Client: The target is UPF0235 protein A3H29_11520, from unclassified Acidobacteriota: MLADPAAEMIAPAPGGVLLAVRIVPRAGRSGVAGIRDGALLVRVNAPPVEGAANAELIEVLARLLDVPKRAVTIVAGERSRLKRVRVEGMTVEDVNAKCRMPNAQ
The starting nanobody, numbered sequentially, is: EVQLVESGGGLVQAGESLRLSCAASGSTLGILWMGWYRQPPGKQREGVAAINLFGVPTYAESVKGRFAISKANAKNTVYLQMNSLRPEDTAVYYCKVHTVSGDYWGQGTQVTVSS

Consultant: All structures here are modeled, so every binding effect is a prediction, not a measurement.

Client: Binder Trp33 lies against target Arg100, Met101 and Pro102, hydrogen-bonding to Arg100's backbone. Binder Phe54 touches target Met9, Ile10, Val95 and Cys99. Does p.Trp33Glu with p.Phe54Tyr reduce affinity?

Consultant: Yes, predicted affinity drops sharply, and no reliable pose emerges. Adding polarity at two largely hydrophobic contacts may be responsible, though the mutations' effects can't be separated.

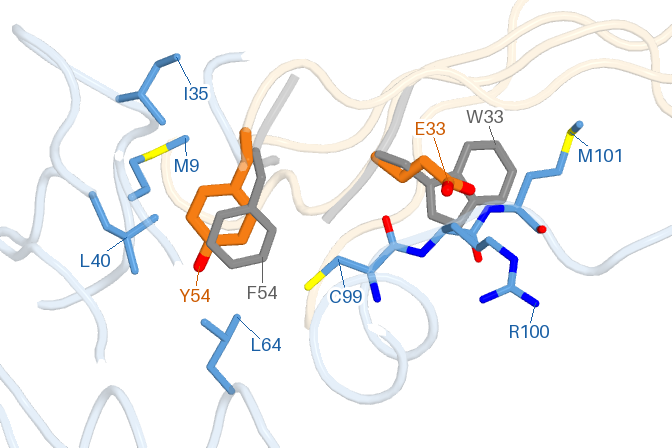
p.Trp33Glu and p.Phe54Tyr overlaid on the parent's pose near target Met9 and Met101, with old side chains gray, new ones orange and target residues blue. Only one of the repeated predictions is pictured each time, with dashes for its possible hydrogen bonds; the text counts only contacts that most of the models share.

Client: Binder Gly30, in CDR1, makes a backbone hydrogen bond with target Val32. Would binding be better or worse after p.Gly30Asp?

Consultant: Much better, as modeled. Asp30 keeps that bond, adds another to Val32's backbone, touches target Gly31 and forms a salt bridge with target Arg63. Binder Val100 also meets Arg63, while binder Leu53 leaves target Cys99. A short polar side chain probably helps anchor the loop. This mutant becomes the parent.

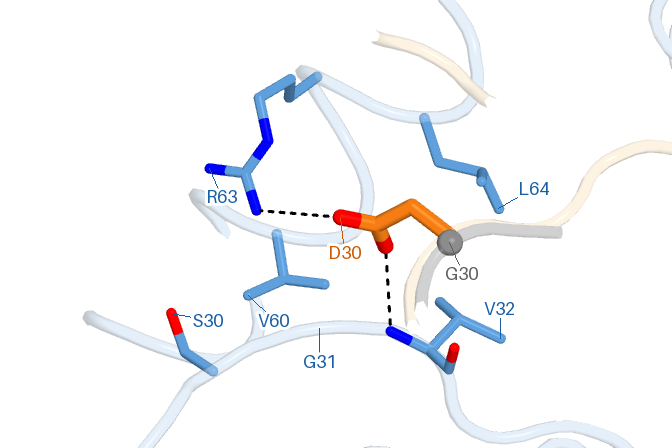
p.Gly30Asp beside target Gly31, Val32 and Arg63.

Client: Binder Asp103, in CDR3, has no stable target contact. How does p.Asp103Gly compare with the parent?

Consultant: Its predicted affinity matches closely. Gly103 makes no stable contact either, which probably explains the tolerance, although binder Val100 loses target Arg63. The parent stays.

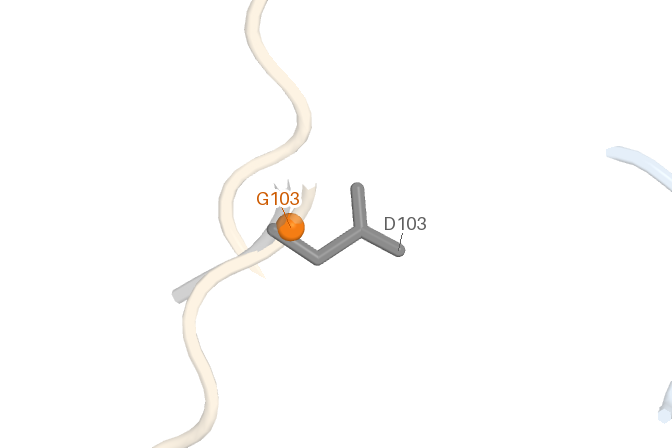
p.Asp103Gly, with no target residue close enough to draw.

Client: Binder Ile31 grazes target Val32, and binder Leu53 rests against target Val32, Gly34, Leu40 and Leu64. Does p.Ile31Tyr with p.Leu53Tyr bind more tightly?

Consultant: No, far less tightly in the prediction, with no dependable pose. Either bulky ring could be crowding the interface.

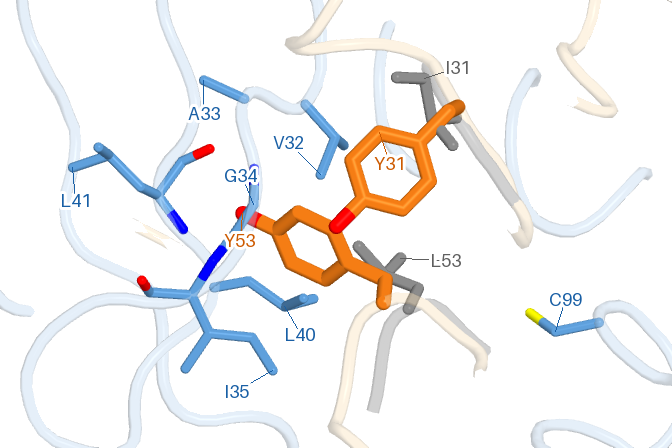
p.Ile31Tyr and p.Leu53Tyr overlaid on the parent's pose near target Val32 and Leu40.

Client: Does p.Leu53Phe alone, replacing those same leucine contacts, tighten or loosen binding?

Consultant: It is predicted to loosen it greatly. Phe53 keeps target Leu40 and Leu64 and gains Cys99, but loses Val32 and Gly34. Binder Phe54 trades target Cys99 for Leu19. The site seems too cramped for an aromatic ring, even a nonpolar one.

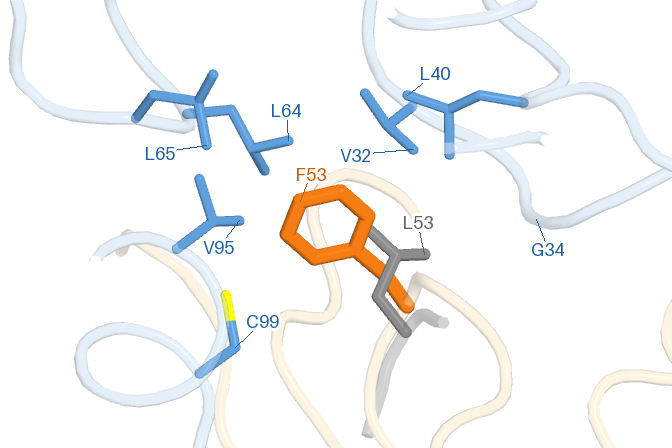
p.Leu53Phe among target Val32, Leu40, Leu64 and Cys99.

Client: Also in CDR2, binder Gly55 only brushes target Ile35. Would you keep or drop p.Leu53Val with p.Gly55Leu?

Consultant: Keep it; predicted binding improves. Val53 touches target Cys99 instead of leucine's former partners, and Leu55 settles against target Ile35. Binder Val56 gains target Asn96, while binder Leu32 loses Cys99. Shifting hydrophobic bulk along the loop may improve the fit, but neither mutation can take sole credit. Both join Asp30 in the parent.

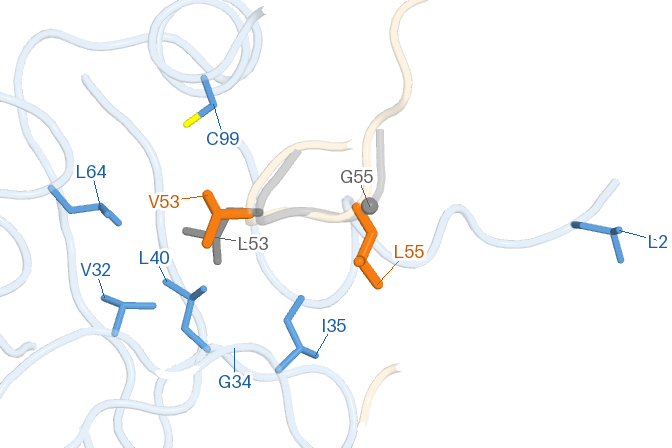
p.Leu53Val and p.Gly55Leu near target Ile35, Leu40 and Cys99.

Client: Binder Thr58 skims target Arg100, and binder Asp103 still lacks a stable contact. Does p.Thr58Asp with p.Asp103Gly reduce affinity?

Consultant: No, predicted affinity seems steady. Asp58 sits more firmly against Arg100, Gly103 stays unengaged, and binder Leu32 regains target Cys99. These gains apparently add little, and the parent stays.

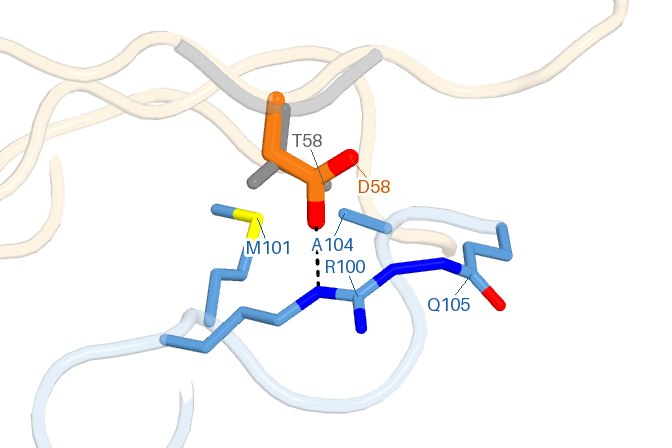
p.Thr58Asp near target Arg100 and Met101.

Client: Would binding be better or worse with only p.Thr58Asp, at that light Arg100 contact?

Consultant: Neither; it is expected to be similar. Asp58 again leans on target Arg100, but no salt bridge appears despite the opposite charges, which may be why nothing is gained.

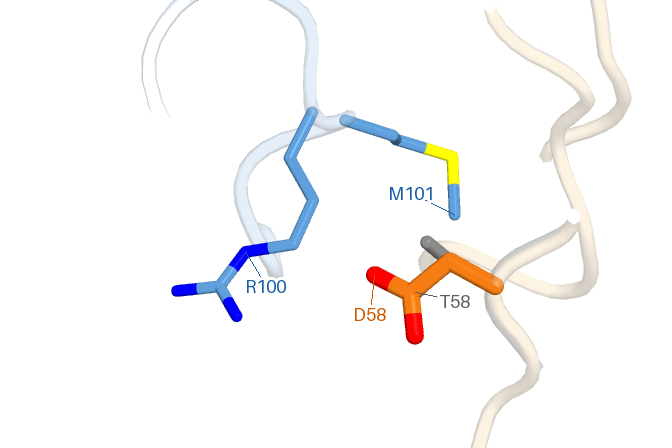
p.Thr58Asp alone, beside target Arg100 and Met101.

Client: Binder Asn52 hydrogen-bonds to target Asn96 and touches Cys99, while binder Leu55 lies on target Ile35. How does p.Asn52Tyr with p.Leu55Phe compare with the parent?

Consultant: It falls far short in predicted affinity and has no trustworthy pose. Lost hydrogen bonding or crowding by either ring could explain that.

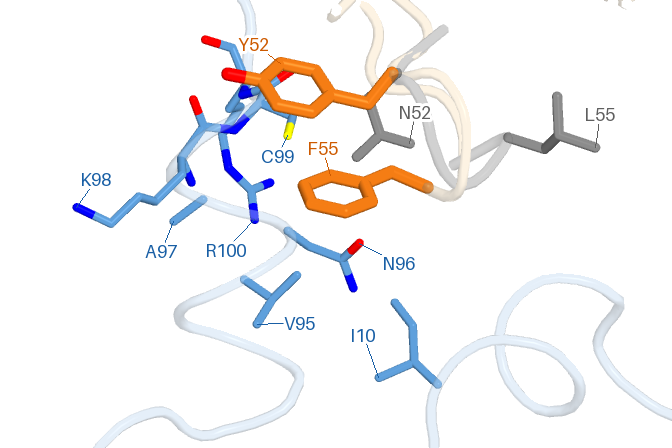
p.Asn52Tyr and p.Leu55Phe overlaid on the parent's pose near target Asn96 and Cys99.

Client: In CDR1, binder Thr28 grazes target Val32, and binder Leu32 contacts target Leu64. Does p.Thr28Leu with p.Leu32Met bind more tightly?

Consultant: No, about as tightly, by prediction. Leu28 just reaches target Arg29, Met32 swaps Leu64 for Cys99, and binder Ser27 gains a backbone hydrogen bond to target Arg29. Flexible methionine plausibly trades one hydrophobic contact for a comparable one. The parent stays.

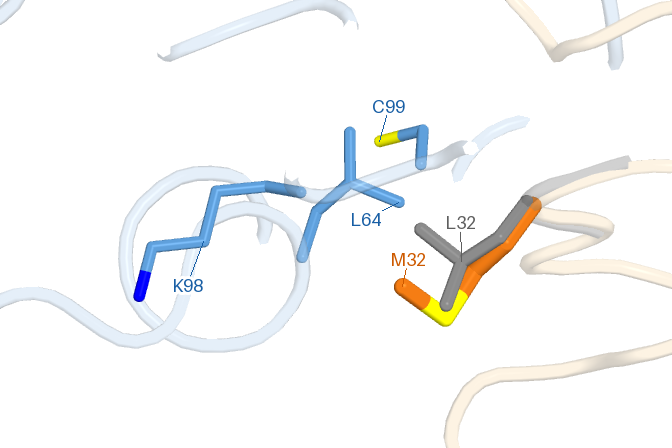
p.Leu32Met near target Leu64 and Cys99.

Client: Binder Asp30 engages target Gly31, the Val32 backbone and Arg63. Does p.Asp30Glu bind more tightly or more loosely?

Consultant: Far more loosely, the prediction says, and no convincing pose remains. The charge is unchanged, so the extra methylene probably pushes the carboxylate out of place against the target backbone.

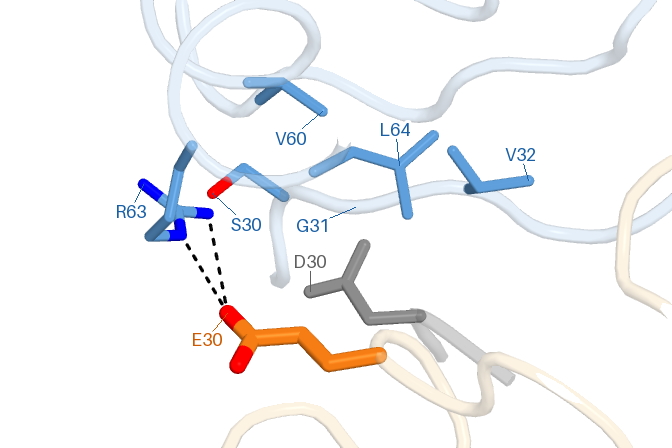
p.Asp30Glu near target Gly31, Val32 and Arg63.

Client: Binder Ala50 touches target Met101, and binder Thr58 skims target Arg100. Would you keep or drop p.Ala50Ile with p.Thr58Asn?

Consultant: Drop it; predicted binding suffers badly. Ile50 contacts target Arg100 and Met101, and Asn58 brushes both, plus Cys99. However, binder Trp33 loses Arg100 and Met101, and framework Tyr37 loses Met101. Isoleucine may wedge the target away from those rings, though Asn58 could contribute.

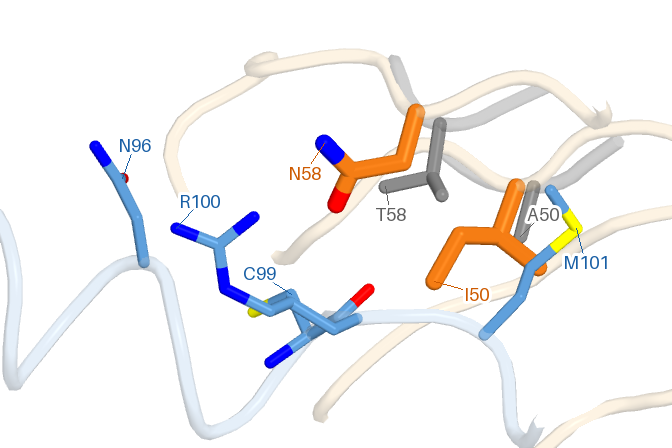
p.Ala50Ile and p.Thr58Asn near target Cys99, Arg100 and Met101.

Client: Binder Val100, in CDR3, rests on target Arg63 and Leu64, and binder Thr28 lightly touches target Val32. Does p.Thr28Ala with p.Val100Pro reduce affinity?

Consultant: Yes, modeled affinity decreases steeply, and the pose shifts. Ala28 has no stable contact, Pro100 keeps only Leu64, and binder Leu29 loses target Arg29, Gly31 and Ala33. Binder Val53 and Asn73 gain target Val32 and Ala33 respectively, and binder Tyr37 hydrogen-bonds to target Pro102's backbone, evidently without compensating. Proline may distort CDR3, but its effect isn't isolated.

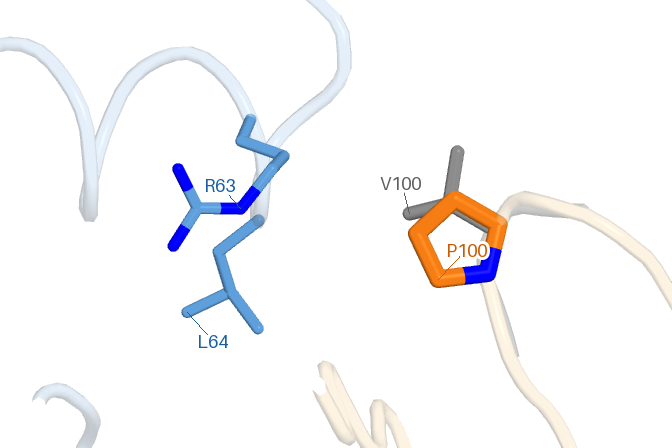
p.Val100Pro near target Arg63 and Leu64, with the parent overlaid on the mutant's pose.

Client: Binder Trp33 covers target Arg100 through Pro102, and binder Asp30 holds target Val32 and Arg63. Would binding be better or worse after p.Asp30Glu with p.Trp33Tyr?

Consultant: Much worse, apparently, with no credible predicted pose. Glu30 does this by itself, so we learn little about Tyr33.

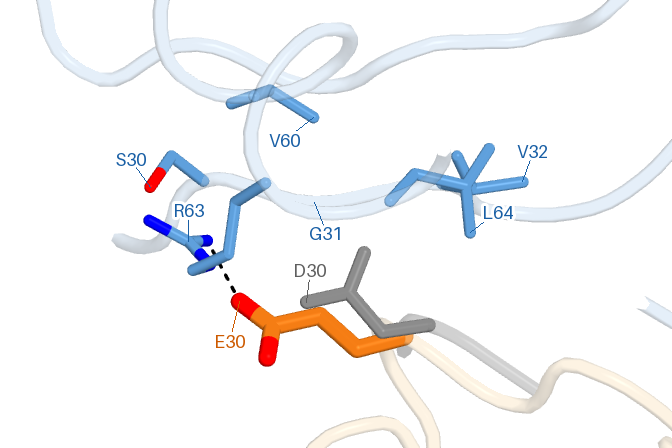
p.Asp30Glu from the double mutant, near target Val32 and Arg63.

Client: Binder Leu29 lies against target Arg29, Gly31 and Ala33, and binder Leu32 against target Leu64. How does p.Leu29Phe with p.Leu32Tyr compare with the parent?

Consultant: Its predicted affinity falls well short, by a large margin. Phe29 exchanges target Gly31 for Arg43, Tyr32 adds target Cys99, and binder Asn52 loses its hydrogen bond to target Asn96. The larger rings may unsettle the fit, but the contacts don't clearly explain so large a loss.

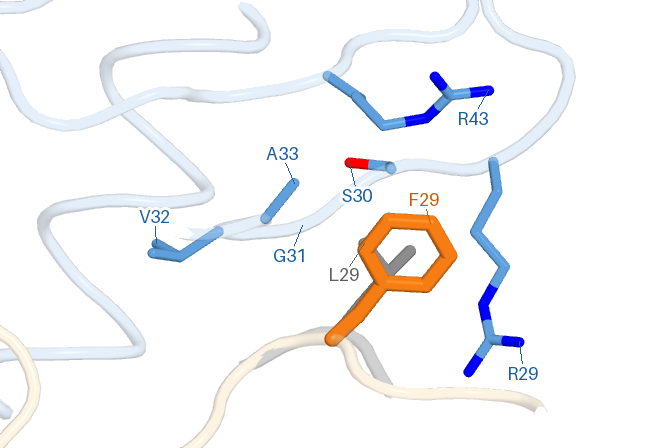
p.Leu29Phe near target Arg29, Ala33 and Arg43.

Client: Binder Asp30 hydrogen-bonds to target Val32 and forms the salt bridge with Arg63. Does p.Asp30Asn bind more tightly?

Consultant: No, it is predicted to bind about as tightly. Asn30 loses the salt bridge but keeps target Gly31 and both bonds to Val32's backbone, while binder Leu32 regains target Cys99. With asparagine tolerated and glutamate not, length and hydrogen bonding seem to matter more than charge. The parent stays.

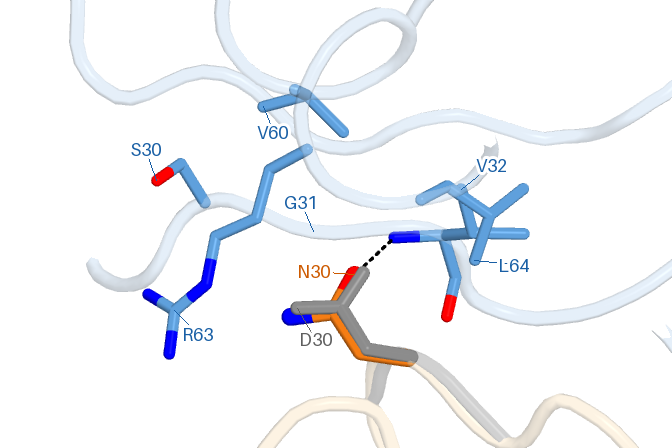
p.Asp30Asn beside target Gly31, Val32 and Arg63.

Client: Which design is best overall?

Consultant: The one carrying p.Gly30Asp, p.Leu53Val and p.Gly55Leu. It is predicted to bind far better than the start, with moderate confidence in its interface. Its sequence is: EVQLVESGGGLVQAGESLRLSCAASGSTLDILWMGWYRQPPGKQREGVAAINVFLVPTYAESVKGRFAISKANAKNTVYLQMNSLRPEDTAVYYCKVHTVSGDYWGQGTQVTVSS

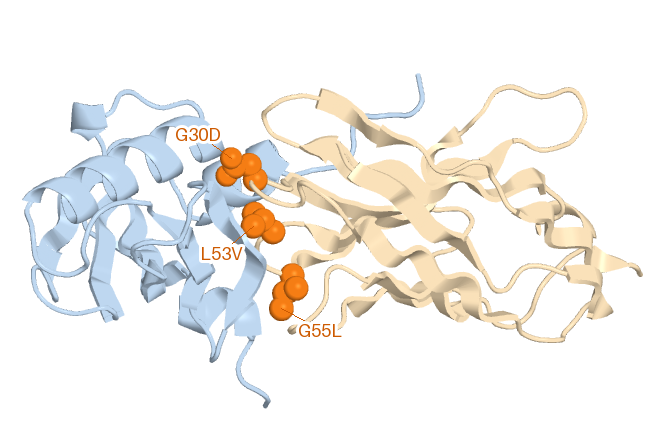
The whole final complex, with the target pale blue, the binder pale orange and side chains that differ from the start as orange spheres.

Client: What does this target want from a binder?

Consultant: The predictions favor a short hydrogen-bonding side chain, aspartate or asparagine, at binder position 30, facing the backbone of target Val32. They also favor aliphatic side chains in CDR2, with Val53 on target Cys99 and Leu55 on target Ile35, a benefit seen only as a pair.

They support retaining binder Phe54 against target Ile10, Leu40 and Val95, Asn52 bonded to target Asn96, and Trp33, Tyr37 and a small Ala50 around target Met101. Binder Leu29 covers target Ala33, while binder Val100 and Leu32 meet target Leu64, with methionine also tolerated at 32. Evidence for these positions comes from paired mutations or contacts alone, so it is less certain. Aspartate at binder 58 and glycine at binder 103 appear neutral.

The predictions most clearly disfavor glutamate at binder 30 and phenylalanine at 53. Judging from double mutants, they also caution against new aromatic rings in CDR1 and CDR2, added polarity at 33 and 54, bulk at 50 and proline at 100.